# Designing a minibinder for an ANTAR domain-containing protein

The target is an ANTAR domain-containing protein from Limosilactobacillus ingluviei.

Target sequence: MQTQNIEALEGQALEGISKLHNQLGLLIMKQNFDTQDHLDELIAVKFGAEMLAKNLGIVINQIFLAIEEDDL

Starting binder sequence: MIDLIAILHELGAEHIYFIKDENPELAEIILDIYVDMLKIIVKELLESPSSEKTRRKKEKMLKKAEKILKEAEKELEKAKKKAAQ

Co-folded model of the target and the binder:
Amino acid sequence: MQTQNIEALEGQALEGISKLHNQLGLLIMKQNFDTQDHLDELIAVKFGAEMLAKNLGIVINQIFLAIEEDDL
Amino acid sequence: MIDLIAILHELGAEHIYFIKDENPELAEIILDIYVDMLKIIVKELLESPSSEKTRRKKEKMLKKAEKILKEAEKELEKAKKKAAQ
Repeated sequence: MQTQNIEALEGQALEGISKLHNQLGLLIMKQNFDTQDHLDELIAVKFGAEMLAKNLGIVINQIFLAIEEDDL
Repeated sequence: MIDLIAILHELGAEHIYFIKDENPELAEIILDIYVDMLKIIVKELLESPSSEKTRRKKEKMLKKAEKILKEAEKELEKAKKKAAQ
């Protein structure tokens, strides 16, 4: 049986969103933020956000496939 | 099913709300990141085939994502003008 678990897929997606939210929150809370002093950190967050977005699209499509296998 | 796009939108709006007046340069950067994310998600949804069973749900989610993206792009334009001042 290779049925995907919708709850596990949703949990994976929510964990990724939560991690990004925390990373951006930490940047926002920095006192005396200066973009030049934090360019490497901003670049890393942007790269991670792009990877998360690709993963979210894939996960959403996998959830729709799992719904197809559910005869509710 | 959890509305993942709505959750992402609400969390992004929360961050922008707190910083847009105090640090417009950072607000622009963060908003640009969220716009890029929404563009990527819309692309993934458009490129994947849908079955008849889920087609309507996927189309509804895609329409919502496209609306959120348009709103975010408008906010990004405002942020760019404010940061340039």

All structures here are predicted, and every statement about binding rests on computed assessments of their interfaces, not on measurement.

## The amino terminus and the helix flanks

Trial 1: What does Ile19→Glu + Lys53→Ala do to the starting binder?

Result: The pair is predicted to diminish binding. In the binder's helix 1, Glu19 still lies against target Ile28, but offers a charge where isoleucine offered a matching hydrocarbon. In helix 3, Ala53 loses lysine's faint contact with the target's acidic Glu68 and Asp71. Either change could be responsible, and the starting design remains the running best.

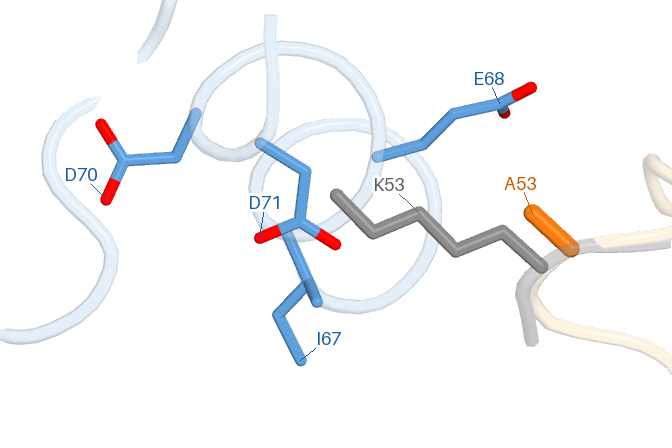
Lys53→Ala near target Glu68 and Asp71, with the old side chain gray, the new one orange and target residues blue. Each close-up shows one of several predicted models, with close polar atoms joined by dashes; the text counts only contacts that most of the models share.

Trial 2: How does Ile2→Leu, in the binder's amino-terminal loop, compare?

Result: Predicted binding is about the same. Both isomers rest against target Glu10 and Leu14 and form a backbone hydrogen bond to Glu10, which requires no particular side chain. The mutation is not kept.

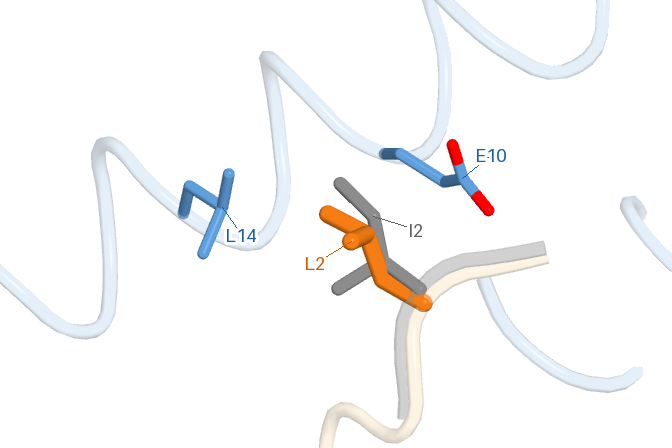
Ile2→Leu beside target Glu10 and Leu14.

Trial 3: What follows from Glu14→Asn + Glu44→Leu, in binder helices 1 and 2?

Result: The variant scores about level with the running best. Asn14 gives up glutamate's hydrogen bond to target His21. Leu44 keeps the contact with target Gly57 and the backbone hydrogen bond to Asn61, and also reaches Lys54. These changes might cancel or might each matter little, and neither is retained.

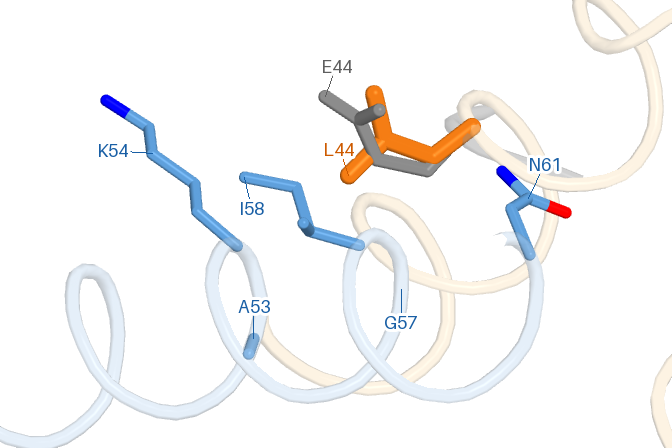
Glu44→Leu among target Lys54, Gly57 and Asn61.

Trial 4: Does Glu25→Leu, in binder helix 2, make a difference?

Result: No clear change in binding is predicted. Glutamate both touches target Thr35 and hydrogen-bonds to it, whereas leucine can only touch it. The bond appears dispensable, perhaps because water serves these polar groups equally well. Glu25 stays.

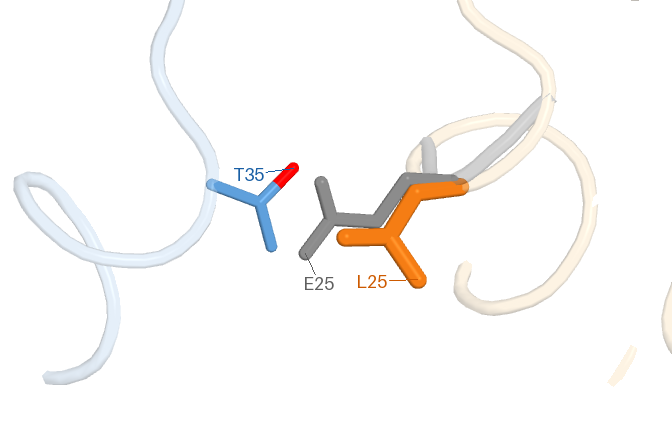
Glu25→Leu next to target Thr35.

Trial 5: What about Glu14→Ile on its own?

Result: The design is predicted to bind about as tightly as before. Ile14 has no lasting contact with the target, so the hydrogen bond to target His21 goes, and binder Ile2 also slips off target Leu14. Together with trial 3, this suggests that the glutamate's bond contributes little. The running best is unchanged.

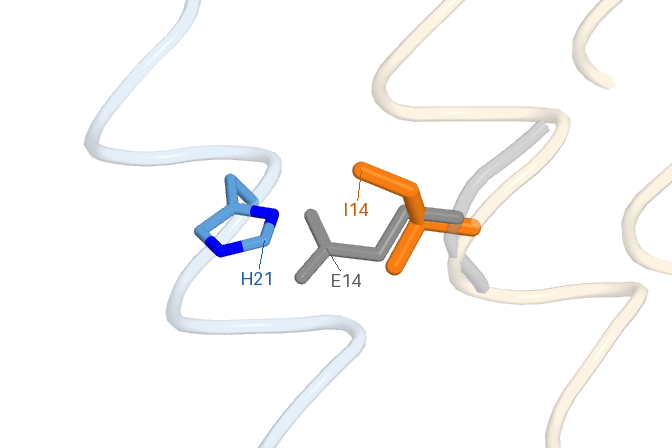
Glu14→Ile near target His21.

Trial 6: How does the binder respond to Ile2→Leu + Glu25→Val?

Result: Predicted binding again holds steady. Leu2 reproduces isoleucine's contacts with target Glu10 and Leu14, while Val25 sits against target Thr35 without a hydrogen bond. Position 25 thus seems to tolerate acidic and hydrophobic side chains alike. Neither mutation is carried forward.

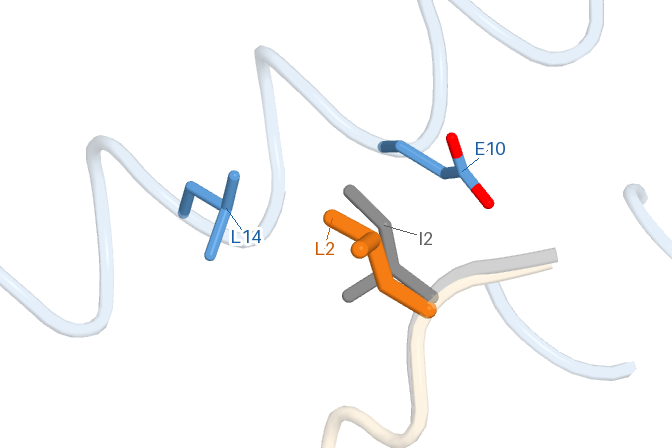
Ile2→Leu with target Glu10 and Leu14.

## Helix 2 and its neighbours

Trial 7: What does Glu44→Leu do without a partner mutation?

Result: It scores on a par with the running best. Leucine again adds target Lys54 to the contact with Gly57, though this time the backbone hydrogen bond to Asn61 is absent. Extra hydrophobic contact here brings no evident advantage, so Glu44 remains.

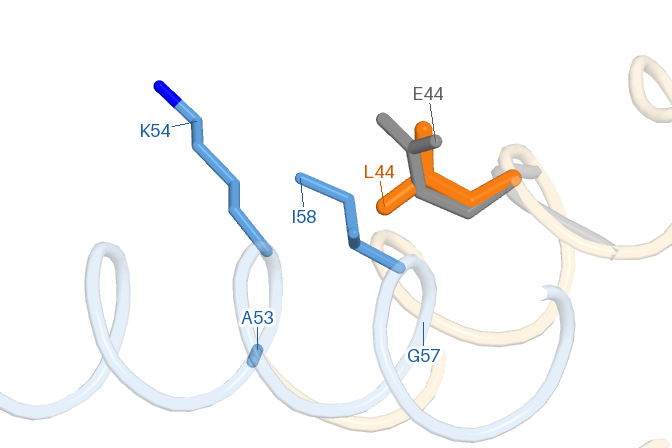
Glu44→Leu facing target Lys54 and Gly57.

Trial 8: What happens with Leu45→Glu + Lys53→Glu, in binder helices 2 and 3?

Result: The pair leaves predicted binding roughly unchanged and is not kept. Glu45 preserves leucine's contact with target Ile60 and adds Gly57, perhaps using the hydrocarbon part of its side chain. Glu53 only grazes target Glu68. Elsewhere, binder Met1 gains target Ile67, binder Ile5 leaves target Ile60, and binder Glu44 and Ser48 lose their hydrogen bonds to target Asn61.

The tolerated charge reversal at position 53 hints that Ile19→Glu was the costlier mutation in trial 1, although it is never tested alone.

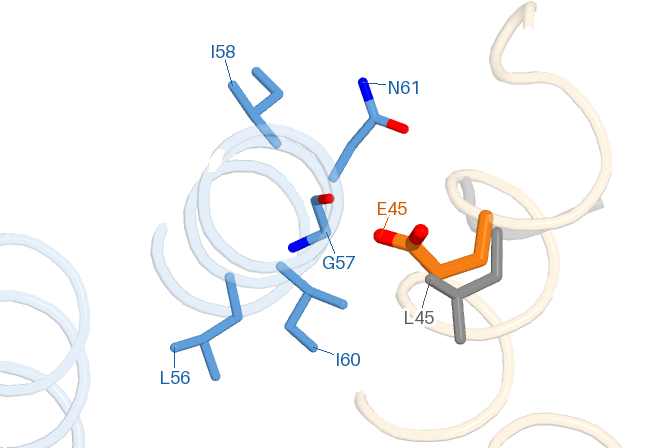
Leu45→Glu near target Gly57, Ile60 and Asn61.

Trial 9: Where does Leu8→Arg + Tyr34→Met, in binder helices 1 and 2, leave the design?

Result: It is predicted to bind more weakly and is set aside. Leu8 lightly touches target Ile17 and Leu56, whereas Arg8 finds no steady partner. Tyr34 rests on target Leu24, which Met34 hardly reaches. Binder residues 1, 2 and 4 also lose contacts. A charge near a hydrophobic surface and the loss of a broad aromatic ring are both plausible causes.

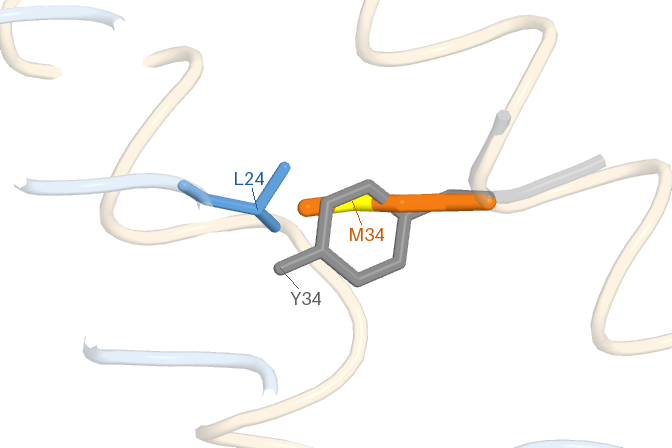
Tyr34→Met beside target Leu24.

Trial 10: What is the effect of Glu44→Asn + Met61→Gly, in binder helices 2 and 3?

Result: This variant scores below the running best and is dropped. Asn44 still meets target Gly57 but lacks the backbone hydrogen bond to Asn61. Gly61 abandons methionine's packing against target Ile60 and Phe64, although binder Met1 now reaches Ile60. Glycine leaves a gap and tends to destabilize helices, making it a likely culprit, but Asn44 may share the blame.

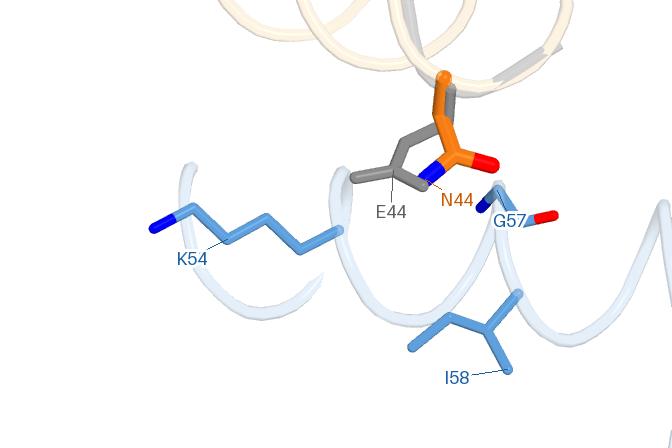
Glu44→Asn near target Lys54, Gly57 and Ile58.

Trial 11: How does Ile2→Leu + Ser48→Ala fare?

Result: Binding is predicted to stay much as it is. Leu2 keeps the usual contacts with target Glu10 and Leu14. In the loop after binder helix 2, Ala48 still touches target Asn61 but has no hydroxyl to bond with it. That bond appears optional, and the starting design is still the running best.

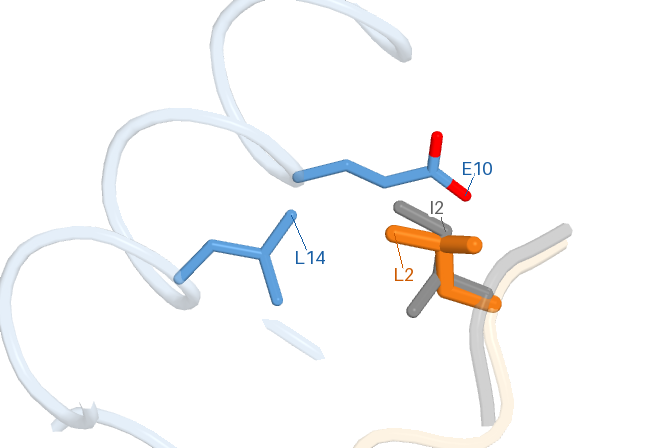
Ile2→Leu against target Glu10 and Leu14.

## The target-facing side of helix 1

Trial 12: What comes of His15→Ser in the binder?

Result: The mutation is predicted to boost binding, and this design becomes the running best. Histidine lies against target His21, Leu24 and Ile28, while serine retains only the hydrogen bond to His21. Binder Leu4 gains target Ile60, but binder Glu14, Ser48 and Ser51 each lose an interaction.

The contacts alone do not explain the gain. One possibility is that removing a bulky polar ring lets the helix settle better against the largely hydrophobic surface.

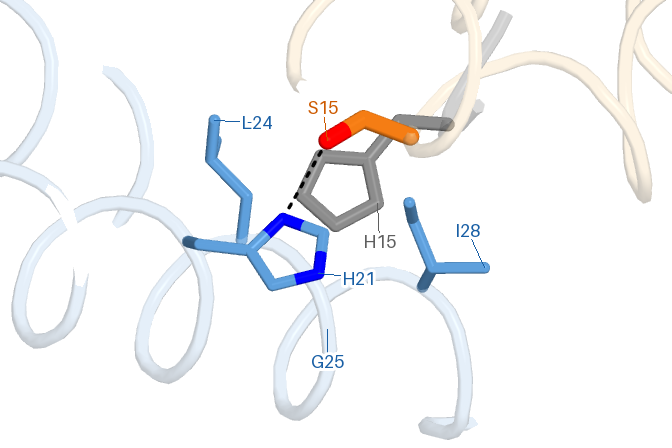
His15→Ser facing target His21, Leu24 and Ile28.

Trial 13: With Ser15 in place, what does Leu4→Ser do?

Result: The design is predicted to bind far more weakly, so Leu4 stays. Leucine spans target Ala13, Leu14 and Ile60, and the small, polar serine holds none of them. Binder Met1 also loses target Phe64, and binder Ile2 loses both its packing and its backbone bond with target Glu10. A new contact between binder Thr54 and target Glu68 does not compensate. Leu4 probably anchors the whole amino-terminal end.

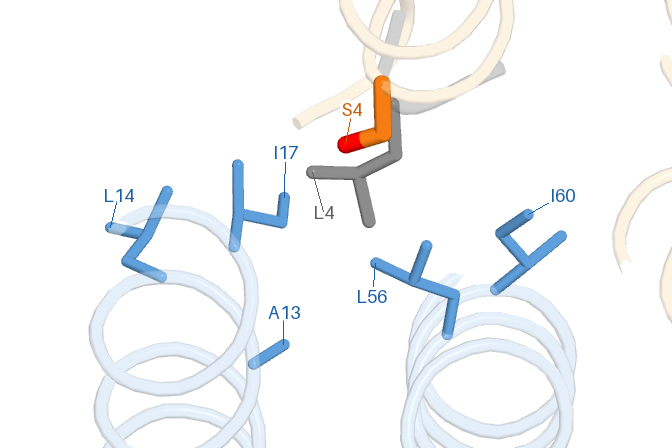
Leu4→Ser in the patch around target Ala13, Leu14 and Ile60.

## The loops and helix 2

Trial 14: How does the running best take Ile2→Leu + Ile41→Leu?

Result: The pair is predicted to diminish binding and is not retained. Leu2 adds target Leu14 to its contacts with Glu10. In binder helix 2, Leu41 keeps target Leu56 but loses isoleucine's contact with Ala53. Binder Ile7 gains target Ile17, but the binder's Ser15 hydrogen bond, its Asp32 salt bridge to target Lys46 and its Tyr34 packing on target Leu24 disappear. Since Ile2→Leu was neutral earlier, the branching of residue 41 probably matters.

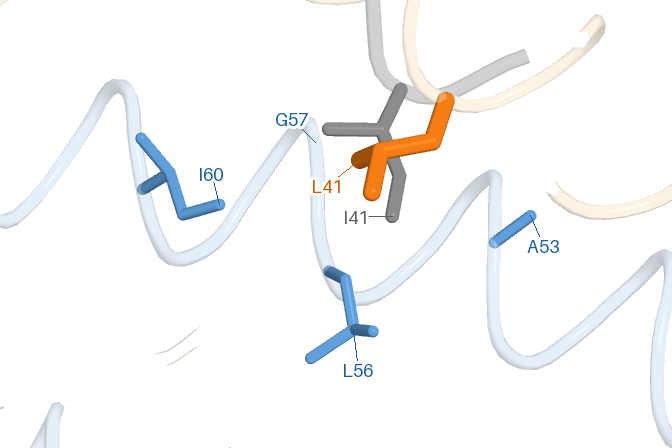
Ile2→Leu alongside target Glu10 and Leu14.

Trial 15: What about Ile2→Leu + Ser48→Pro?

Result: The variant scores below the running best and is discarded. Leu2 again reaches target Leu14, while Pro48 loses serine's contact with target Asn61. Binder Ser50 and Ser51 form new hydrogen bonds to target Glu68, but binder Leu4 leaves target Ile60, and the Ser15 and Asp32 bonds are lost. Alanine was tolerated at position 48 in the starting design, so proline's rigid backbone may be distorting the loop.

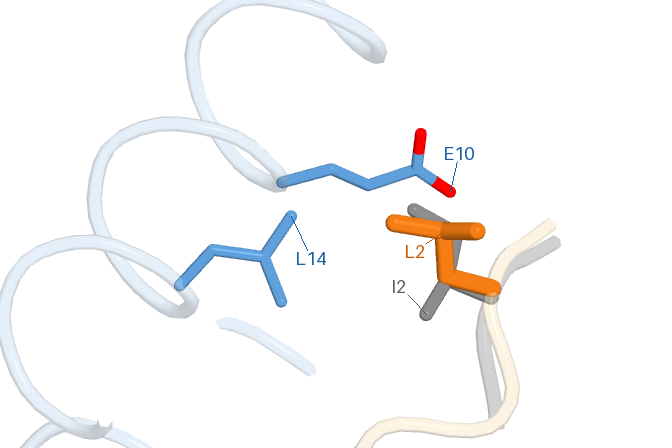
Ile2→Leu near target Glu10 and Leu14.

Trial 16: What does Ile2→Leu + Glu28→Gln produce?

Result: This design is predicted to bind more tightly and becomes the running best. Leu2 adds target Leu14 to its contacts with Glu10. Residue 28, in binder helix 2, has no steady target contact before or after. Binder Phe18 gains target Ile28 and binder Leu45 gains target Gly57, while the Ser15 and Asp32 bonds and binder Met37's contact with target Leu52 are lost.

Removing a negative charge may help against this acidic target, but neither mutation is tested alone in the Ser15 design, so the credit is shared.

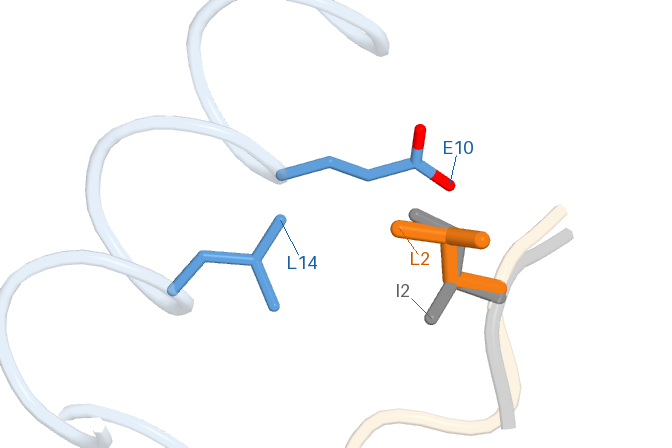
Ile2→Leu at target Glu10 and Leu14.

## The whole interface

The best design overall carries Ile2→Leu + His15→Ser + Glu28→Gln. It scores far above the starting design, and its interface is predicted with confidence.

Final binder sequence: MLDLIAILHELGAESIYFIKDENPELAQIILDIYVDMLKIIVKELLESPSSEKTRRKKEKMLKKAEKILKEAEKELEKAKKKAAQ

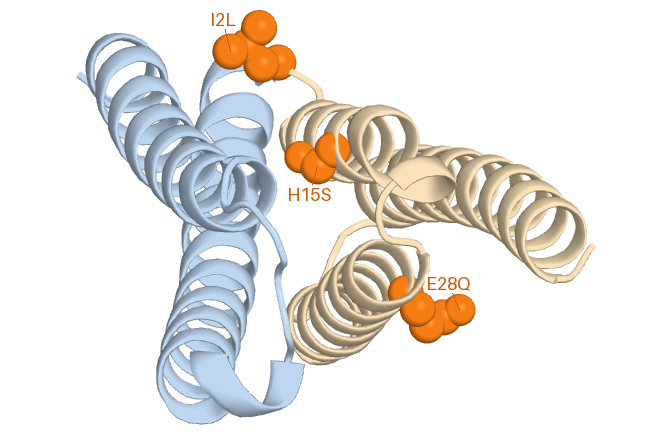
The final complex, with the target pale blue, the binder pale orange and the side chains that differ from the start as orange spheres.

The predictions favor hydrophobic coverage of the target's helices. The clearest need is a substantial nonpolar side chain at binder position 4, against target Ala13, Leu14 and Ile60. Paired mutations give less certain support for binder Leu8 at target Ile17, Ile19 at target Ile28, Tyr34 at target Leu20 and Leu24, Ile41 at target Ala53, and Met61 at target Phe64. Binder Leu26, Ile29, Ile30, Met37 and Ile40 extend this surface, and Asp36 pairs with target Lys46, but these positions are untested.

At binder position 15, the predictions prefer a small serine to histidine, apparently for its size, since its hydrogen bond is absent from the final design. They also favor Leu2 together with a neutral Gln28. Binder positions 14, 25 and 44 accept hydrophobic replacements without a clear gain, and the side-chain hydrogen bonds at 14, 25 and 48 seem expendable.

Above all, the predictions argue against a small polar residue at binder position 4. More tentatively, they disfavor charges at 8 and 19, methionine at 34, leucine at 41, proline at 48 and glycine at 61.